Tuning a nanobody against kinesin light chain

The target is kinesin light chain from leotiomyceta, possibly a single domain of it: MANLASTYRSQGQWEKAEQLLMQVMETSKIKLGEDHPGTLTIMANLAFTWKSSGQYAAALELLKVSLAKQKQVLGLDHPDVSSHLQTLQQWETEELGTNR

The starting nanobody, numbered sequentially along its chain: QVQLVESGGGLVQAGGTLKLSCAASGSISSLFAMAWYRQAPGKQRELVASITQRGRTNYADSVKGRFTISKDNAENTLYLRMNSLKPEDTAVYYCKAYRLSGGSVSPYWGQGTQVTVSS

Co-folded model of the target and the binder:
């Protein structure tokens, strides 16, 4: 499922990638819980898909939501938390340069 | 659970102005973002503009400086003001909303409104 969404994203099929990630996220929420690391990873992947498709502001805000939960669940020193924080900082810099 | 109804489309001459509306109802308190998409005949649906709950906006390069997205929180209505319209803007315009609830994101679409720009 995640590999198929990544394939759609790399092929520019952002609407298909979005739909798949939303379905997978709902399943993961039901099976594992909304705060489970797997569910939070799917939410971050949706943010990346929105970024690639030009929904920059929505992507930025969703990544913030995911990161806040990841800090609570994984801890501040976790590599995924550090990686997503750096990504968020980069996106905020890009927003200042391209959107008011 | 969220209903979106577009209005304001029609036929307009090139260089003209239209204002589209999208009224949202239902479980709207958790709407995360809203957007306008369009689909021209034979083309893929494309993002036109988006706005988040906090008011941050994005525009496709093809409409920057001509189109303005806004929303009225009191009326729960999304707007797209389209100035300097071109024949290339001819499409069905769709309202989309994203609801974020309990760790899930759910999309909702309106049925669309036709915009036709004659030369």
């Amino acid at each position: 499922m995640a590999n198929l969404a990544s394939t759609y994203r790399s092929q520019g099929q952002w609407e298909k990638a979005e739909q798949l990630l939303m379905q997978v996220m709902e399943t993961s929420k039901i099976k594992l819980g909304e705060d489970h690391p797997g569910t939070l990873t799917i939410m971050a992947n949706l943010a990346f898909t929105w970024k690639s498709s030009g929904q920059y502001a929505a992507a930025l805000e969703l990544l913030k939501v995911s990161l806040a939960k990841q800090k609570q669940v994984l801890g501040l020193d976790h590599p995924d938390v550090s990686s997503h924080l750096q990504t968020l900082q980069q996106w905020e810099t890009e927003e200042l340069g391209t959107n008011r | 659970q969220v209903q979106l109804v577009e209005s304001g489309g029609g036929l307009v001459q090139a260089g003209g102005t239209l204002k589209l509306s999208c009224a949202a109802s239902g479980s709207i308190s958790s709407l995360f973002a809203m957007a306008w998409y369009r689909q021209a005949p034979g083309k893929q649906r494309e993002l036109v503009a988006s706005i988040t709950q906090r008011g941050r906006t994005n525009y496709a390069d093809s409409v920057k400086g001509r189109f303005t997205i806004s929303k009225d929180n009191a009326e729960n209505t999304l707007y797209l003001r389209m100035n300097s319209l071109k024949p290339e803007d001819t499409a069905v315009y769709y309202c989309k909303a994203y609801r974020l609830s309990g760790g899930s994101v759910s999309p909702y679409w309106g049925q669309g409104t036709q915009v036709t720009v004659s030369s």

All structures and outcomes here come from computation, and none has been measured in an experiment.

Problem 1. What happens when the starting binder takes F32L in CDR1 and R56E in CDR2?

Solution. Computed binding drops sharply, so the parent sequence stays. Binder Phe32 normally lies against target Trp50, Ala58, Glu61 and Leu62, while binder Arg56 forms salt bridges with target Glu61 and Glu95. The variant cannot be placed reliably. A smaller leucine and a negative charge facing glutamates could each do harm, and this round cannot separate them.

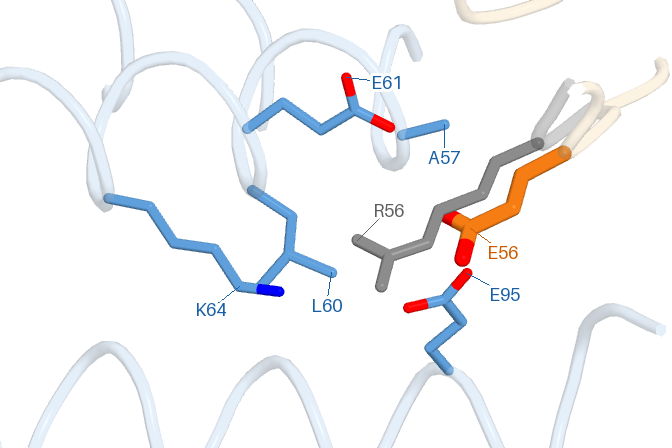
R56E overlaid on the parent's pose near target Glu61, Lys64 and Glu95, with the old side chain gray, the new one orange and target residues blue. Dashes in these pictures mark polar contacts in a single prediction; only those that persist from model to model count as bonds in the text.

Problem 2. How does Y98H, in CDR3, affect the binder?

Solution. It ranks far worse and is dropped. Binder Tyr98 hydrogen-bonds to target Glu18 and Gln55 and also rests against Met22 and Trp50. With histidine, no dependable pose emerges. The shorter ring probably cannot supply both the polar reach and the packing surface of tyrosine.

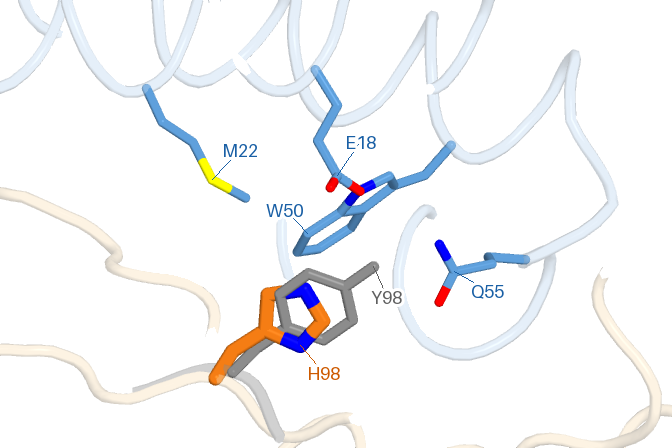
Y98H overlaid on the parent's pose, with target Glu18, Met22, Trp50 and Gln55.

Problem 3. What is the effect of P107A, near the end of CDR3?

Solution. The change is predicted to improve binding and enters the parent sequence. Alanine touches target Met22 just as proline did, and binder framework residue Trp109 now packs against target Glu15. Removing proline's backbone constraint may let this stretch settle closer to the target.

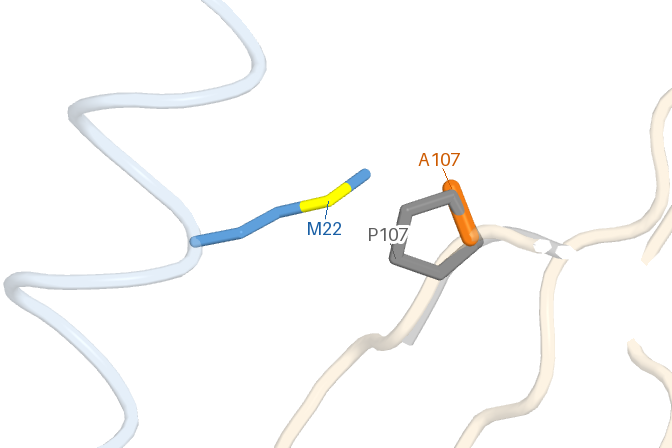
P107A beside target Met22.

Problem 4. How does the binder respond to F32Y in CDR1?

Solution. It scores far below the parent sequence, which is kept. The phenylalanine sat among target Trp50, Ala58, Glu61 and Leu62, whereas the tyrosine variant has no trustworthy pose. Only a hydroxyl has been added, which suggests that this largely nonpolar site is particular about size and polarity.

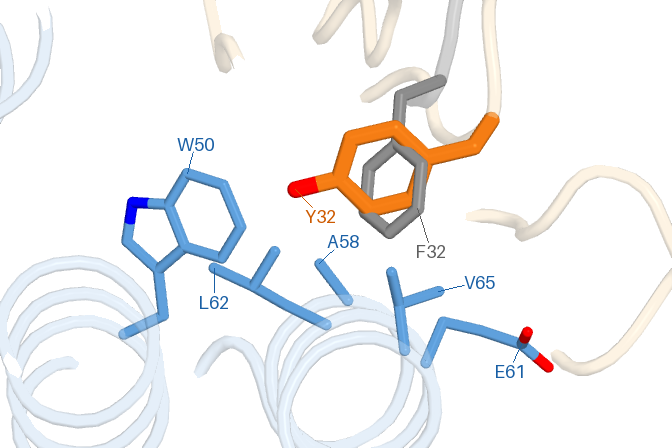
F32Y with target Trp50, Ala58, Glu61, Leu62 and Val65.

Problem 5. What follows from combining Y98H and A107D in CDR3?

Solution. The pair is expected to hurt badly and is discarded. Binder His98 keeps tyrosine's contacts with target Trp50 and Gln55 but loses Glu18. Binder Asp107 still touches target Met22 and adds a hydrogen bond to Gln19, yet brings a negative charge close to Glu18. Binder Trp109 also leaves target Glu15. Repulsion may contribute, but Y98H was already damaging in round 2, so the aspartate's share is unknown.

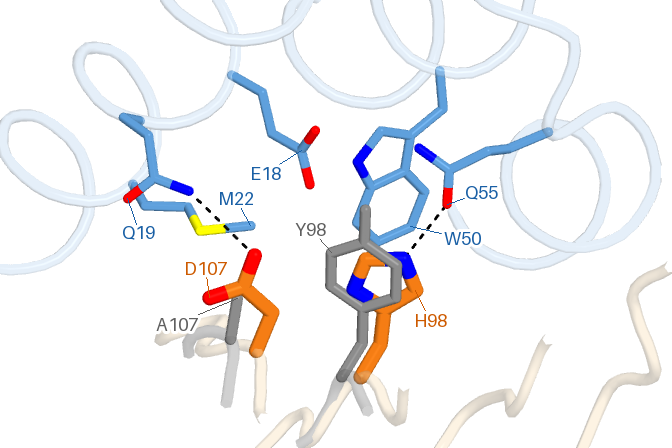
Y98H and A107D with target Glu18, Gln19, Met22, Trp50 and Gln55.

Problem 6. What does K96F, at the base of CDR3, do?

Solution. It is predicted to impair binding severely, and lysine stays. Binder Lys96 makes a salt bridge with target Glu18, which an uncharged ring cannot reproduce, and the variant's placement is uncertain. Loss of the charge pair is a likely cause, though the added bulk could matter too.

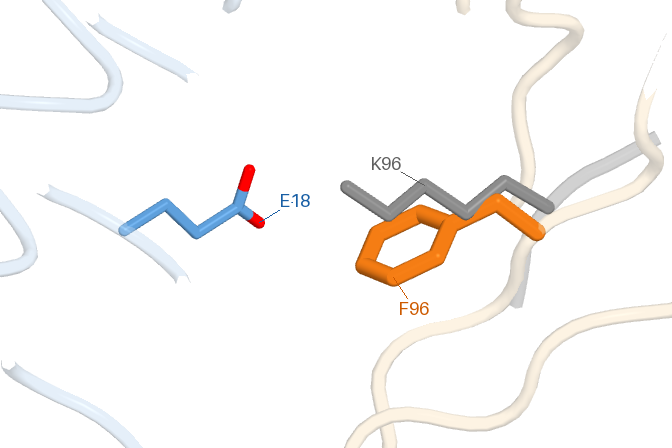
K96F beside target Glu18.

Problem 7. Where does G103E, in the middle of CDR3, leave the design?

Solution. Computed binding goes down steeply, and the change is not kept. Binder Gly103 only grazes target Met25, Lys29, Glu34, Thr39 and Met43, and with glutamate no reliable complex is found. Light contact need not mean spare room: glycine may allow a close approach or a loop shape that a long, acidic side chain disrupts.

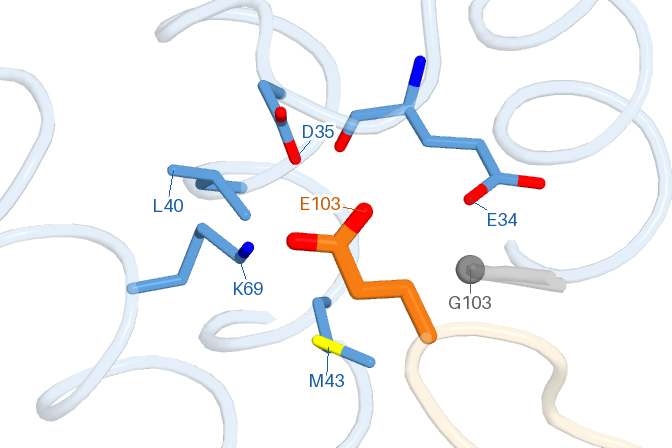
G103E with target Glu34, Asp35, Leu40, Met43 and Lys69.

Problem 8. How do F32I in CDR1 and V105R in CDR3 fare together?

Solution. They rank far below the parent sequence and are set aside. Binder Val105 normally nestles against target Met25, Leu46 and Trp50, and binder Phe32 shares that tryptophan. The variant yields no clear pose. Isoleucine lacks the flat ring, and arginine brings charge to a hydrophobic patch, so either could be responsible.

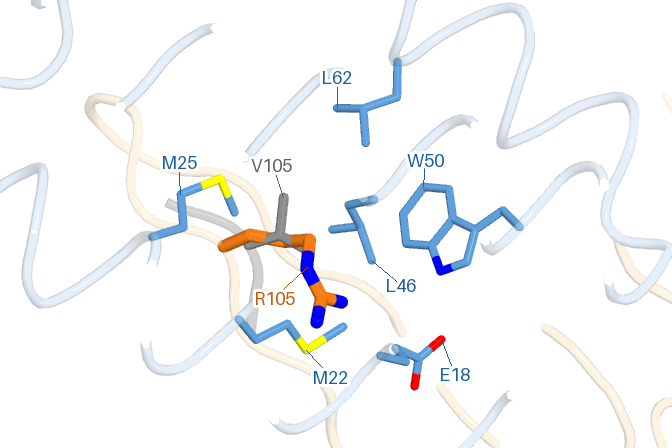
V105R overlaid on the parent's pose, with target Met22, Met25, Leu46 and Trp50.

Problem 9. What comes of making L100F and S104N, both in CDR3?

Solution. A large fall in computed binding leaves the parent sequence in place. Binder Leu100 had rested on target Val65, and binder Ser104 had hydrogen-bonded to target Glu26. Both replacements are bulkier and might crowd the loop, but the variant's pose is too uncertain to show this, and neither change is isolated.

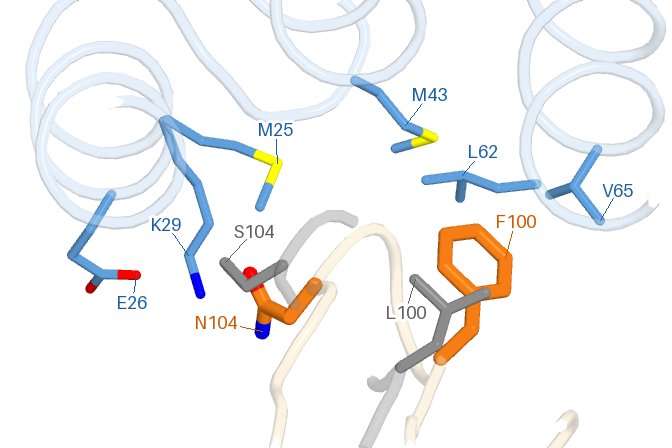
L100F and S104N with target Glu26, Lys29, Leu62 and Val65.

Problem 10. What is the outcome of N58Y in CDR2?

Solution. The variant ranks worse and is not carried forward. Binder Asn58 hydrogen-bonds to the backbone of target Gly54 and Ala57 and lies against Gln55 and Tyr56. Tyrosine gives up those bonds and packs against target Tyr56, Ala57 and Glu95. Elsewhere, binder Ala33 and Tyr98 gain contact with target Ala58 and binder Lys96 bonds to target Gln55, while binder Trp109 loses target Glu15. The new contacts apparently do not repay what is lost.

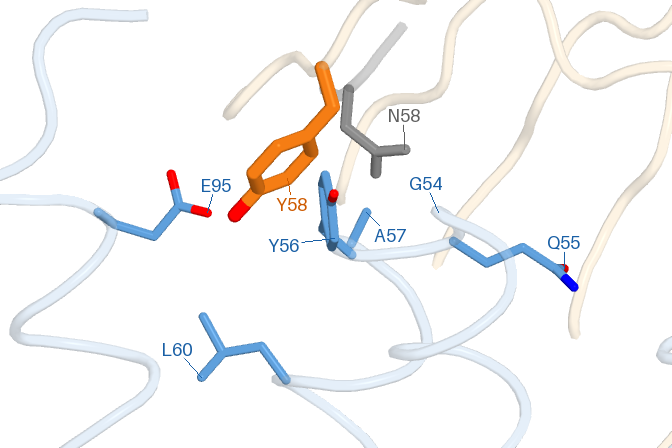
N58Y with target Gly54, Gln55, Tyr56, Ala57 and Glu95.

Problem 11. How does L100T in CDR3 compare with the parent sequence?

Solution. It scores far lower, so leucine is retained. Binder Leu100 reaches target Val65, whereas the shorter, more polar threonine makes no lasting contact with the target. That hydrophobic contact seems to matter, and round 9 gives no sign that a larger residue serves better.

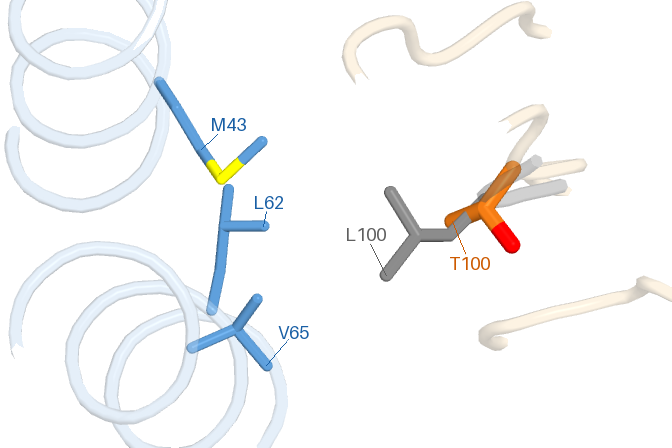
L100T with target Met43, Leu62 and Val65.

Problem 12. What does the binder make of Y98K in CDR3?

Solution. The change is expected to hurt greatly and is dropped. Tyrosine bonded to target Glu18 and Gln55 while leaning on Trp50, and the lysine variant cannot be positioned with confidence. Lysine could in principle pair with the glutamate, but a flexible chain is probably a poor substitute for the ring.

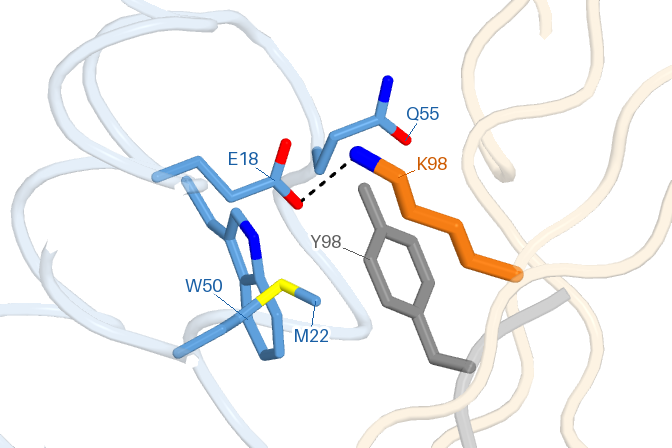
Y98K with target Glu18, Met22, Trp50 and Gln55.

Problem 13. And what of Y98P at the same binder position?

Solution. Predicted binding falls heavily, and tyrosine remains. No dependable pose is obtained. Proline has neither the hydroxyl that reaches target Glu18 and Gln55 nor the aromatic surface that meets Trp50, and it may also distort CDR3.

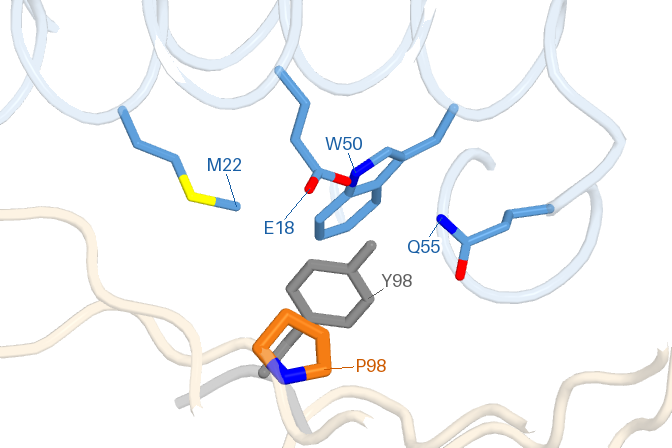
Y98P overlaid on the parent's pose, with target Glu18, Met22, Trp50 and Gln55.

Problem 14. What results from G102N in CDR3?

Solution. Computed binding is essentially unchanged, and the parent sequence keeps its glycine. Binder residue 102 hydrogen-bonds to target Lys29 through its own backbone both before and after. That bond needs no particular side chain, which may explain the tolerance.

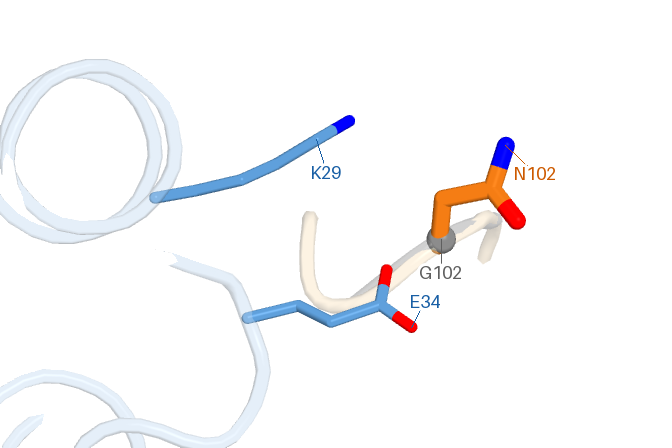
G102N with target Lys29 and Glu34.

Problem 15. How does N58D in CDR2 turn out?

Solution. It scores above the parent sequence and joins P107A. Like asparagine, binder Asp58 lies against target Gln55 and Tyr56, but its backbone partners are now target Tyr56 and Ala57 in place of Gly54 and Ala57. A carboxylate is a good acceptor for backbone NH groups. Together with round 10, this suggests that the site suits a short hydrogen-bonding side chain.

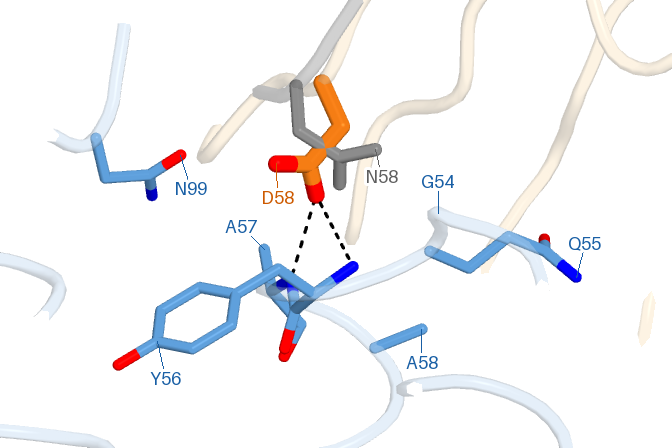
N58D with target Gly54, Gln55, Tyr56, Ala57 and Ala58.

Problem 16. What happens with A33I in CDR1 alongside Y98K in CDR3?

Solution. The combination ranks much worse and is discarded. Binder Ile33 presses on target Ala58, which alanine only brushed. Binder Lys98 forms a salt bridge with target Glu18 and keeps Trp50 and Gln55, but loses tyrosine's packing on Glu18 and Met22. Binder Ser104 gains a hydrogen bond to target Lys29, while binder Phe32, Tyr37 and Leu47 lose their contacts with target Ala58, Gln55 and Gly54, respectively. Even with a salt bridge, lysine does not appear to replace the ring, though the isoleucine's own effect is unknown.

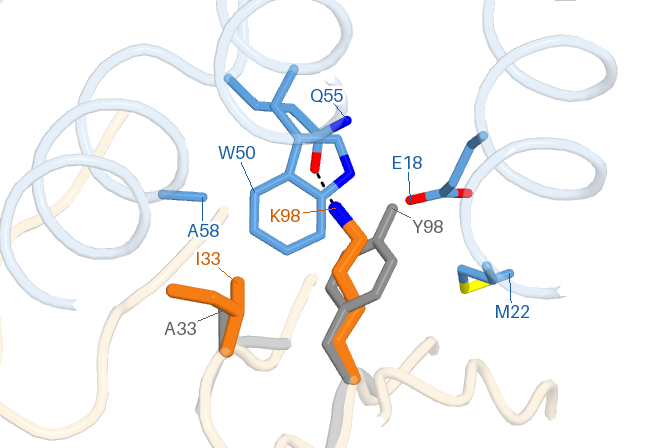
Y98K and A33I with target Glu18, Met22, Trp50, Gln55 and Ala58.

Problem 17. What is the result of R54G in CDR2 with G102S in CDR3?

Solution. Computed binding goes up, and both changes are kept. Binder Ser102 preserves the backbone bond to target Lys29 and adds packing against Glu34. Binder Arg54 had rested on target Glu61, but glycine has no persistent contact, and binder Thr52 loses its hydrogen bond and packing with that glutamate too. The contacts do not readily explain the gain, and neither change can be credited alone.

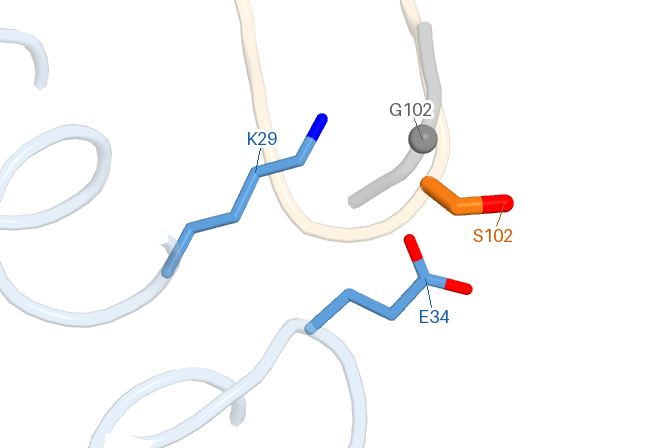
G102S with target Lys29 and Glu34.

The best design carries R54G, N58D, G102S and P107A, ranks far better than the start, and has a confidently predicted interface: QVQLVESGGGLVQAGGTLKLSCAASGSISSLFAMAWYRQAPGKQRELVASITQGGRTDYADSVKGRFTISKDNAENTLYLRMNSLKPEDTAVYYCKAYRLSSGSVSAYWGQGTQVTVSS

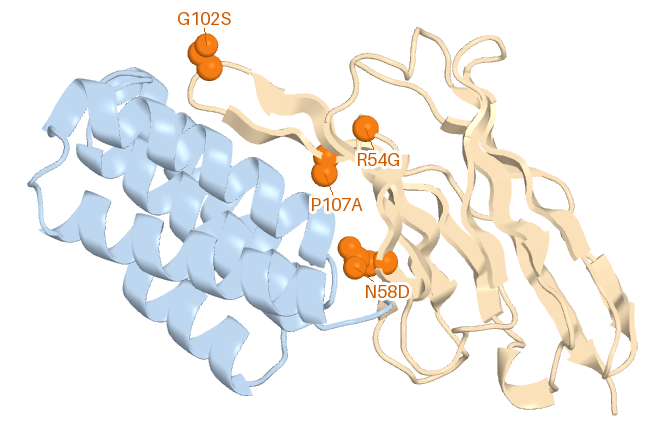
The final complex, with the target pale blue, the binder pale orange and the side chains that differ from the start as orange spheres.

The predictions favor a binder that covers the helical surface around target Trp50 with closely fitting side chains: phenylalanine at binder position 32, valine at 105, and above all tyrosine at 98, which also bonds to target Glu18 and Gln55. Nearby, leucine at binder position 100 reaches target Val65. Around this core they favor keeping the salt bridges from binder Lys96, Arg45 and Arg56 to target Glu18, Glu15 and Glu95, although only Lys96 was tested alone. Aspartate at binder position 58 suits the target backbone, alanine is preferred to proline at 107, and 102 accepts a small polar residue.

They weigh against replacing binder Tyr98, adding a hydroxyl to Phe32, shortening Leu100, or putting a large ring at 58 or 96 or a glutamate at 103. Acidic residues beside the target's glutamates and charge in its hydrophobic patch also look risky, though that evidence comes from paired changes.